# Mutations in a minibinder against the outer-membrane lipoprotein carrier protein

The target is the bacterial outer-membrane lipoprotein carrier protein.

Target sequence: MKTLSRSFASSLTARLAKGLGAALMLGMAALPAHAEESAGDRLSRLLEPLKTYAADFDQQILDASGQRLQEAKGKMWLSRPGKFRWSVDAPYRQEVVSDGKEVYLHDPDLEQVTVQPLDERVTHTPALLLSGRASELTANYAVKRQQQGARETFTLTPKQADTLFESLKLTFDSEQLDMLQMADSTGQRTAIDFSNVQYNPSLQDSRFVFQIPQGADVIREQ

Starting binder sequence: SEREKERFERLLERFYSSPFGNPYMLLAAVRHYRERADKGDEDFRELLREAYEEAMEYIRRAQQ

Structure prediction before any mutation:
């Protein structure tokens, strides 16, 4: 049986003990209903302790009818804020690396590297959303939560007009992120399952450094 | 050249199927390959124009 951390509950229990005394004294008055934690605040609490993450991934792209269009498999690492490596092993090799300043997309079969600054224009990708600050998700997205036992699914909808997706879903099992889904306006969906998950592993900084290979065709945003 | 067109076609497939694809990277790729497309290669130049217009449409939507 998974053991949930009680440290947050211990701190809350100490506050509740003081609040319980006050609530008992006020039990004859119409106490205001205590506010339930918002979906956004719950998502932030799940994401805030996540500093590094490593996993295998299985990505599927589905059309609106649910038919599988593409599949990709690989490994990923992230270190908040802003650093990640996303390595596709199959069916073709691709590597996307953020060193916290620039994002490199490397297609070795094409001998090509695309270089883009890490800024708001790229923050709409799932890897960057996960590697950014949790408060930015709640500031820029409306959040809904569905829970079934130990599984919590958060649906994020952009508060402003969207260029990349209509919704993003993050699924946690026993407070551990294990799935990400993205849908666009055509009904095409990207689903990413994470496995062999390591939560907050020690990662070397070199994991997030990319050296452009000699002879690669380099595409830079101007 | 035919090599360059094939590289751009494969890049398009990856942009449309990748969680990392974004319209600004696509614009950068279009500018890069436009300088390499032969003036008489109408198919390649049309592909570049279509990709440009799609990227600009996404950017315009984001600015509303």
């Amino acid at each position: 049986m998974k053991t949930l951390s009680r440290s947050f509950a211990s701190s809350l229990t100490a506050r509740l003990a003081k609040g319980l005394g006050a609530a008992l004294m006020l039990g004859m008055a119409a106490l205001p209903a205590h506010a339930e934690e918002s979906a956004g605040d719950r998502l932030s609490r799940l994401l805030e302790p996540l500093k590094t993450y490593a996993a295998d991934f299985d990505q599927q792209i589905l059309d609106a009818s649910g038919q599988r269009l593409q599949e990709a498999k690989g490994k990923m690492w992230l270190s908040r804020p802003g650093k990640f490596r996303w390595s596709v092993d199959a069916p073709y090799r691709q590597e996307v690396v953020s060193d916290g300043k620039e994002v490199y997309l490397h297609d070795p079969d094409l001998e090509q590297v695309t270089v883009q600054p890490l800024d708001e224009r790229v923050t709409h990708t799932p890897a960057l959303l996960l590697s950014g600050r949790a408060s930015e998700l709640t500031a820029n997205y409306a959040v809904k939560r569905q829970q079934q036992g130990a599984r919590e699914t958060f649906t994020l909808t952009p508060k402003q007009a969207d260029t990349l997706f209509e919704s993003l879903k993050l699924t946690f099992d026993s407070e551990q992120l294990d799935m990400l889904q993205m849908a666009d306006s055509t009904g095409q969906r990207t689903a990413i399952d994470f496995s062999n998950v390591q939560y907050n592993p020690s990662l070397q900084d070199s994991r997030f450094v990319f050296q452009i290979p000699q002879g690669a065709d380099v595409i830079r945003e101007q | 050249s035919e090599r360059e067109k094939e590289r751009f076609e494969r890049l398009l497939e990856r942009f449309y199927s990748s969680p990392f694809g974004n319209p600004y990277m696509l614009l950068a790729a279009v500018r890069h390959y436009r300088e390499r497309a032969d003036k008489g290669d109408e198919d390649f130049r049309e592909l570049l124009r279509e990709a440009y217009e799609e990227a600009m449409e996404y950017i315009r939507r984001a600015q509303q």

All structures and binding outcomes described here are computed predictions, and none has been measured experimentally.

## R61H

The R61H mutant scores level with the starting binder, which remains the template (the best design so far). In helix 3, R61 only grazes target T163 and S185. Histidine sits more firmly against T163, but the binder shifts and its R7 loses a hydrogen bond to the backbone of target E111, possibly offsetting the gain.

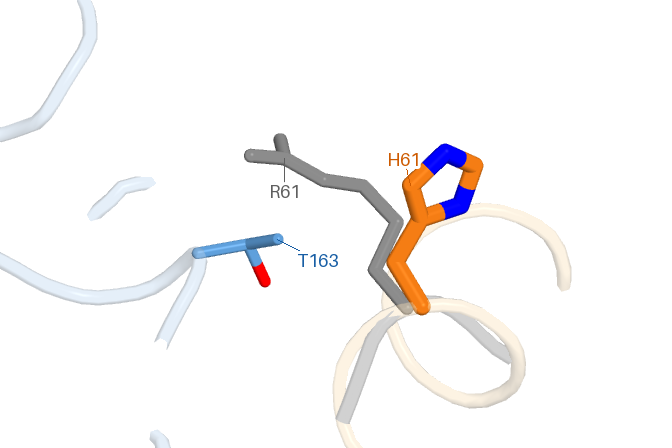
R61H beside target T163, with the old binder overlaid on the new pose, the old side chain gray, the new one orange and the target residue blue. Dashes in these pictures mark polar contacts in a single prediction; some don't hold up in repeat predictions, and the text doesn't count them.

## G21N

G21N is predicted to be harmless, and the template is unchanged. Neither residue at this loop position makes lasting contact with the target. Binder R14 gains a salt bridge to target D109 without evident benefit.

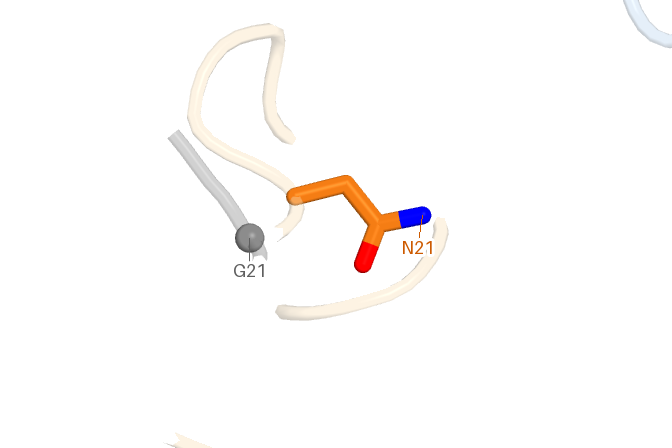
G21N, with no target residue near enough to show.

## S17G

Predicted affinity holds steady with S17G, which is not adopted. In helix 1, serine brushes target Q59, Q70 and Y92, and glycine brushes Q59, I61, Q188 and T190. As the binder moves, helix 1 gains contacts with target L110, while binder P19 and H32 lose packing against target Q59 and D217, respectively.

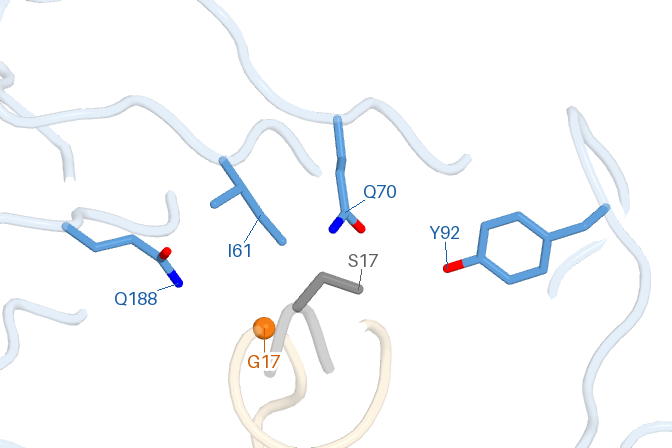
S17G among target I61, Q70, Y92 and Q188.

## R7W, F15Q, Y16K and R61K

Together, R7W, F15Q, Y16K and R61K leave predicted binding about the same, so the template stands. Binder R7 hydrogen-bonds to the backbone of target L110 and E111 and forms a salt bridge with D217. Tryptophan exchanges these polar interactions for packing against target L110 and Q112, which may compensate. The other three positions make glancing contact at most, before or after mutation.

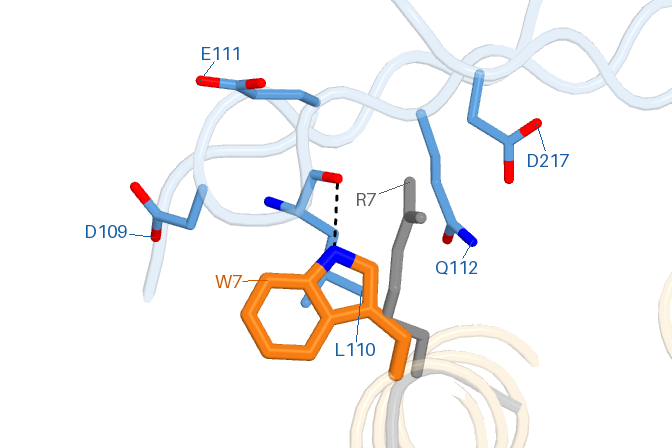
R7W with target D109, L110, E111, Q112 and D217.

## R61Q

R61Q is predicted to be neutral and is not kept. Glutamine skims target L16 and T163, much as arginine skims T163 and S185. With histidine also tolerated, the positive charge here appears dispensable.

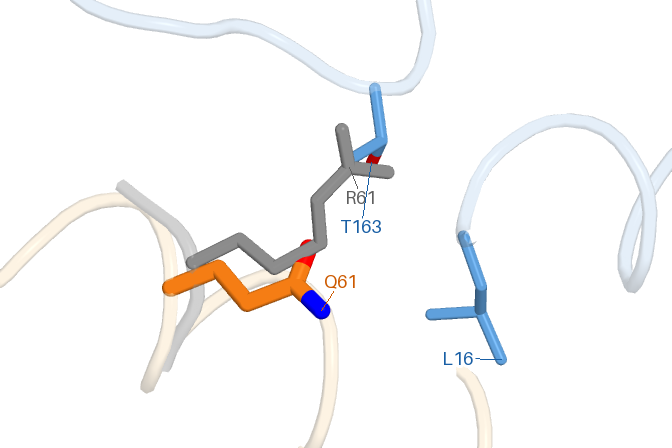
R61Q near target L16 and T163, with the old binder overlaid on the new pose.

## L11Y

L11Y is predicted to boost binding, and this mutant becomes the template. Its own contacts do not explain why: leucine lightly touches target L110, Q112 and I219, and tyrosine just as lightly touches L110, Q112 and T114. The benefit may arise further along helix 1, where binder E13 now rests against and hydrogen-bonds to target Y92, and binder R14 pairs with target D109. Binder R7 loses its bond to the target E111 backbone.

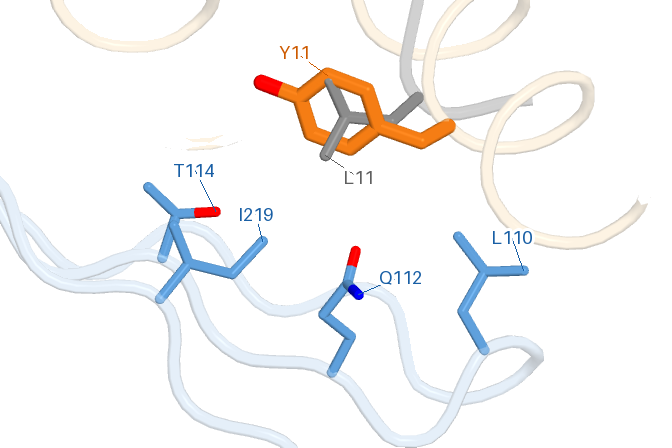
L11Y with target L110, Q112, T114 and I219.

## E13M, S18Y, F20Q and N22A

The mutant combining E13M, S18Y, F20Q and N22A is predicted to bind far worse and is discarded. In the template, loop residue F20 nestles against target F84, W86, V96 and A127, a hydrophobic cluster suited to an aromatic ring. In the shifted complex, the polar glutamine meets target M182 instead. Binder positions 13, 18 and 22 also lose hydrogen bonds to target Y92, Q94 and Q116, respectively, although the new Y18 lies against target Q94, V96 and L105. Losing the phenylalanine is a plausible cause, but no mutant isolates it.

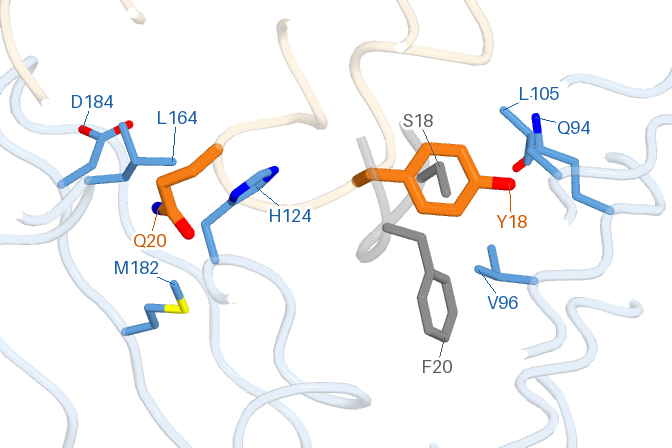
F20Q and S18Y near target Q94, V96, L105 and M182, with the old binder overlaid on the new pose.

## R7K, N22D, M25E and H32Y

Predicted affinity decreases sharply with R7K, N22D, M25E and H32Y, and none is retained. Binder Y32 preserves the histidine's contacts with target D217 and I219. Binder K7 keeps the salt bridge to target D217 but loses the bond to the L110 backbone. Binder D22 no longer hydrogen-bonds to target Q116, and binder E25 puts a charge against target L105 and T114, where shedding water is probably costly. The binder also repositions, drawing its F20 away from target F84 and A127.

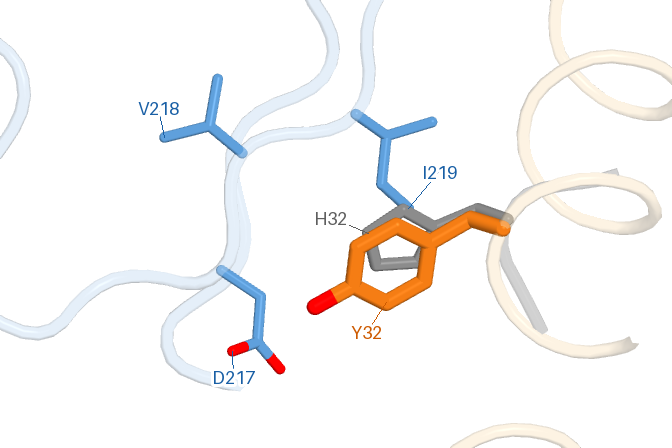
H32Y beside target D217, V218 and I219, with the old binder overlaid on the new pose.

## K5R

K5R makes little difference to predicted binding, and the L11Y template stays. Neither side chain engages the target consistently. Elsewhere, gains such as binder P19 against target I192 accompany losses such as binder E13 against target Y92.

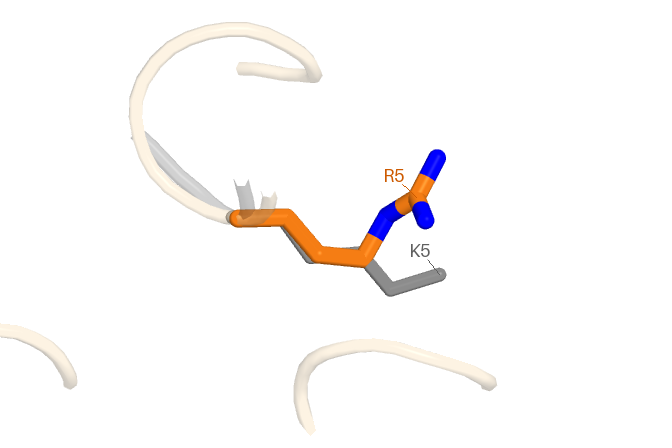
K5R, with no target residue within drawing distance.

## H32Q

H32Q is predicted to be very harmful and is rejected. In helix 2, H32 hydrogen-bonds to target D217 and lies against both D217 and I219. Glutamine keeps the I219 contact but bonds to the backbone of target V218 and R220 instead. These new bonds apparently cannot replace a ring that both packs against and bonds to D217.

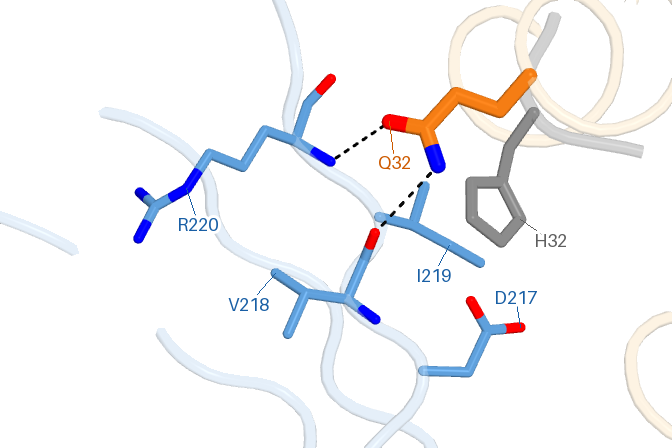
H32Q with target D217, V218, I219 and R220.

## E13V, S18L, Y33Q and A62K

With E13V, S18L, Y33Q and A62K, the mutant scores far below the template and is dropped. Valine and leucine side chains cannot form the hydrogen bonds that binder E13 and S18 make to target Y92 and Q94, and the shorter binder Q33 loses the bond to target Q112. Binder A62 sits against target D162, which lysine only grazes. The binder shifts, and its R7 loses the salt bridge to target D217. The lost polar contacts may explain the decline collectively.

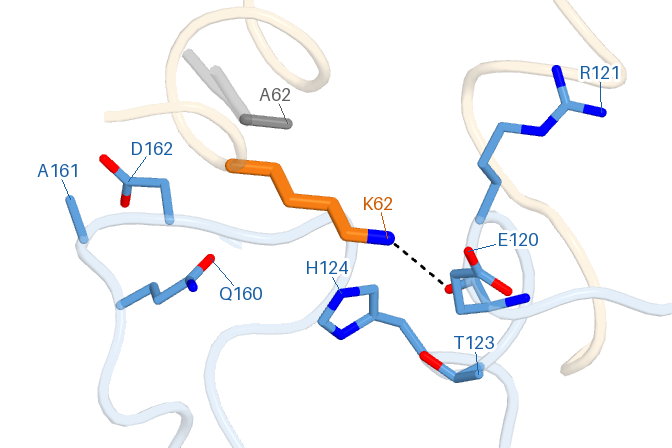
A62K near target R121, T123 and D162.

## Y11I, P19F, N22F and A28R

Y11I, P19F, N22F and A28R are jointly predicted to diminish binding greatly, leaving the template in place. New contacts do form: binder I11 meets target Q112, binder F22 meets target T125, and binder R28 makes a salt bridge with target E221. However, the binder moves, and positions 19 and 22 give up packing against target Q59 and a hydrogen bond to Q116, respectively. Two bulky rings may not fit this loop, and removing the helpful Y11 may add to the cost.

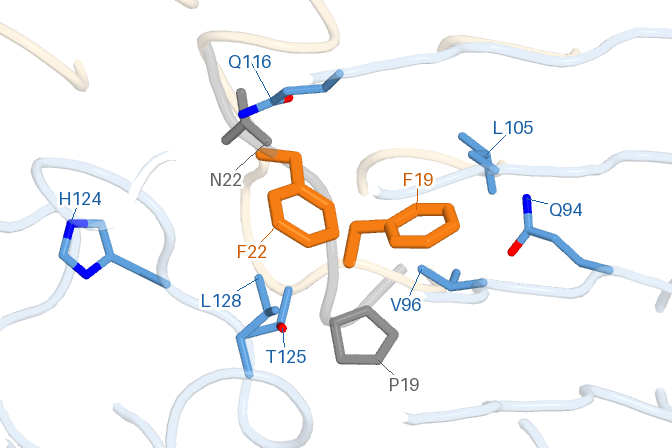
P19F and N22F with nearby target residues, including Q116 and T125.

## H32V

H32V is predicted to bind much worse and is not carried forward. Valine still contacts target I219 but loses both the hydrogen bond and the packing with D217. As with glutamine, contact with I219 seems insufficient without D217.

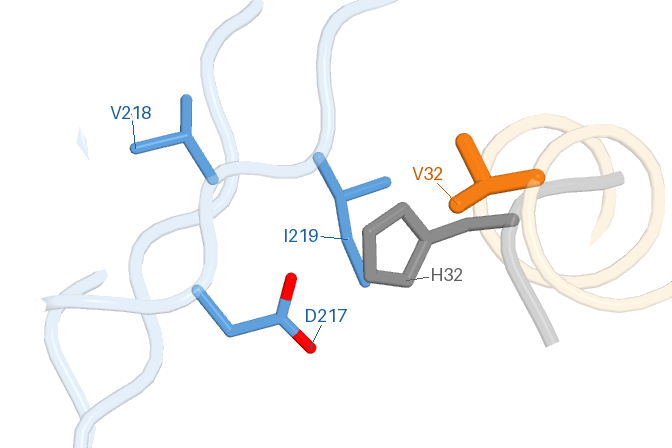
H32V beside target D217, V218 and I219.

## S17R, N22T, A29V and F44L

Predicted affinity increases with S17R, N22T, A29V and F44L, and all four enter the template. Like the serine before it, binder R17 hydrogen-bonds to target Q70 and, through its backbone, to Q59, but its longer side chain also lies against target I61. Binder T22 preserves the bond to target Q116 and adds contact with V122, as suits a residue with both a hydroxyl and a methyl group. Binder V29 presses against target I219, which alanine scarcely reaches, while position 44 stays out of the interface. Elsewhere, binder R7 gains a bond to target Q112, binder R14 gains a salt bridge to target D107, and binder E13 releases target Y92. Added packing around preserved bonds probably helps, though no single mutation can be credited.

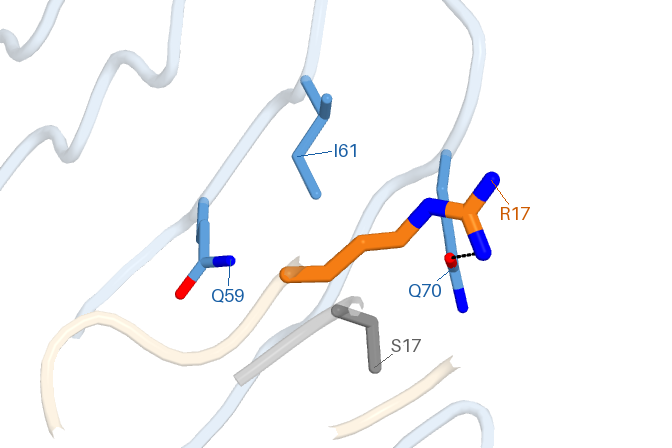
S17R with target Q59, I61 and Q70.

## R14E, Y24I, V29L and Q64H

The R14E, Y24I, V29L and Q64H mutant scores far below the new template and is set aside. Its placement on the target is too uncertain to assign contacts. In the template, binder R14 forms salt bridges with target D107 and D109, so a glutamate may be repelled. The other mutations could contribute, since binder Y24 rests on target R121 and E221, and binder V29 on target I219. Binder Q64 makes only marginal contact.

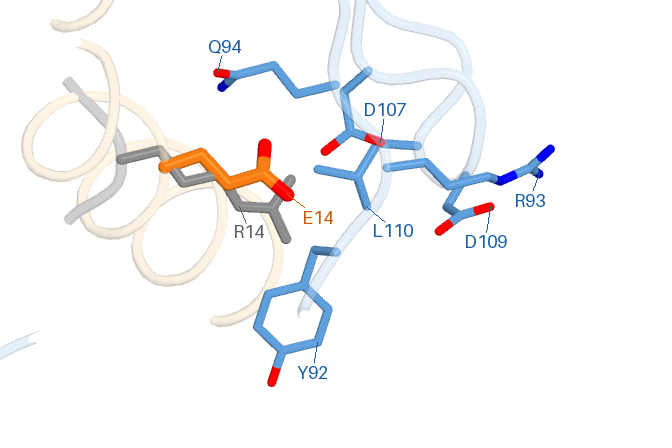
R14E near target Y92, D107, D109 and L110.

## Final design

The best design carries L11Y, S17R, N22T, A29V and F44L. It is predicted to bind far better than the starting binder, with a confidently modelled interface.

Final sequence: SEREKERFERYLERFYRSPFGTPYMLLAVVRHYRERADKGDEDLRELLREAYEEAMEYIRRAQQ

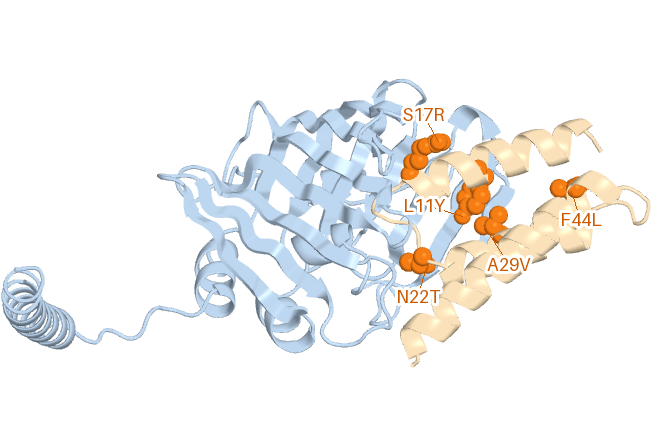
The final complex, with the target pale blue, the binder pale orange and side chains that differ from the start as orange spheres.

## What the predictions favor

In the binder's loop, the predictions favor an aromatic F20 against target F84, W86, V96 and A127, flanked by P19 and a small hydrogen-bonding residue at 22 facing target Q116. In helix 1, they favor tyrosine at 11, a positive charge at 14 for target D107 and D109, and a long polar side chain at 17 for target I61 and Q70. In helix 2, they favor hydrophobic residues at 25 and 29 against target I219, tyrosine at 33 for target Q112, and histidine at 32 for target D217. Single mutations support the preferences at 11 and 32, while the rest are inferred from contacts and combined mutants.

Binder positions 5, 21 and 61 tolerate the substitutions tried. The predictions disfavor glutamine or valine at 32 and, less certainly, acidic residues at 14, 22 or 25, a polar residue at 20, and bulky rings at 19 and 22.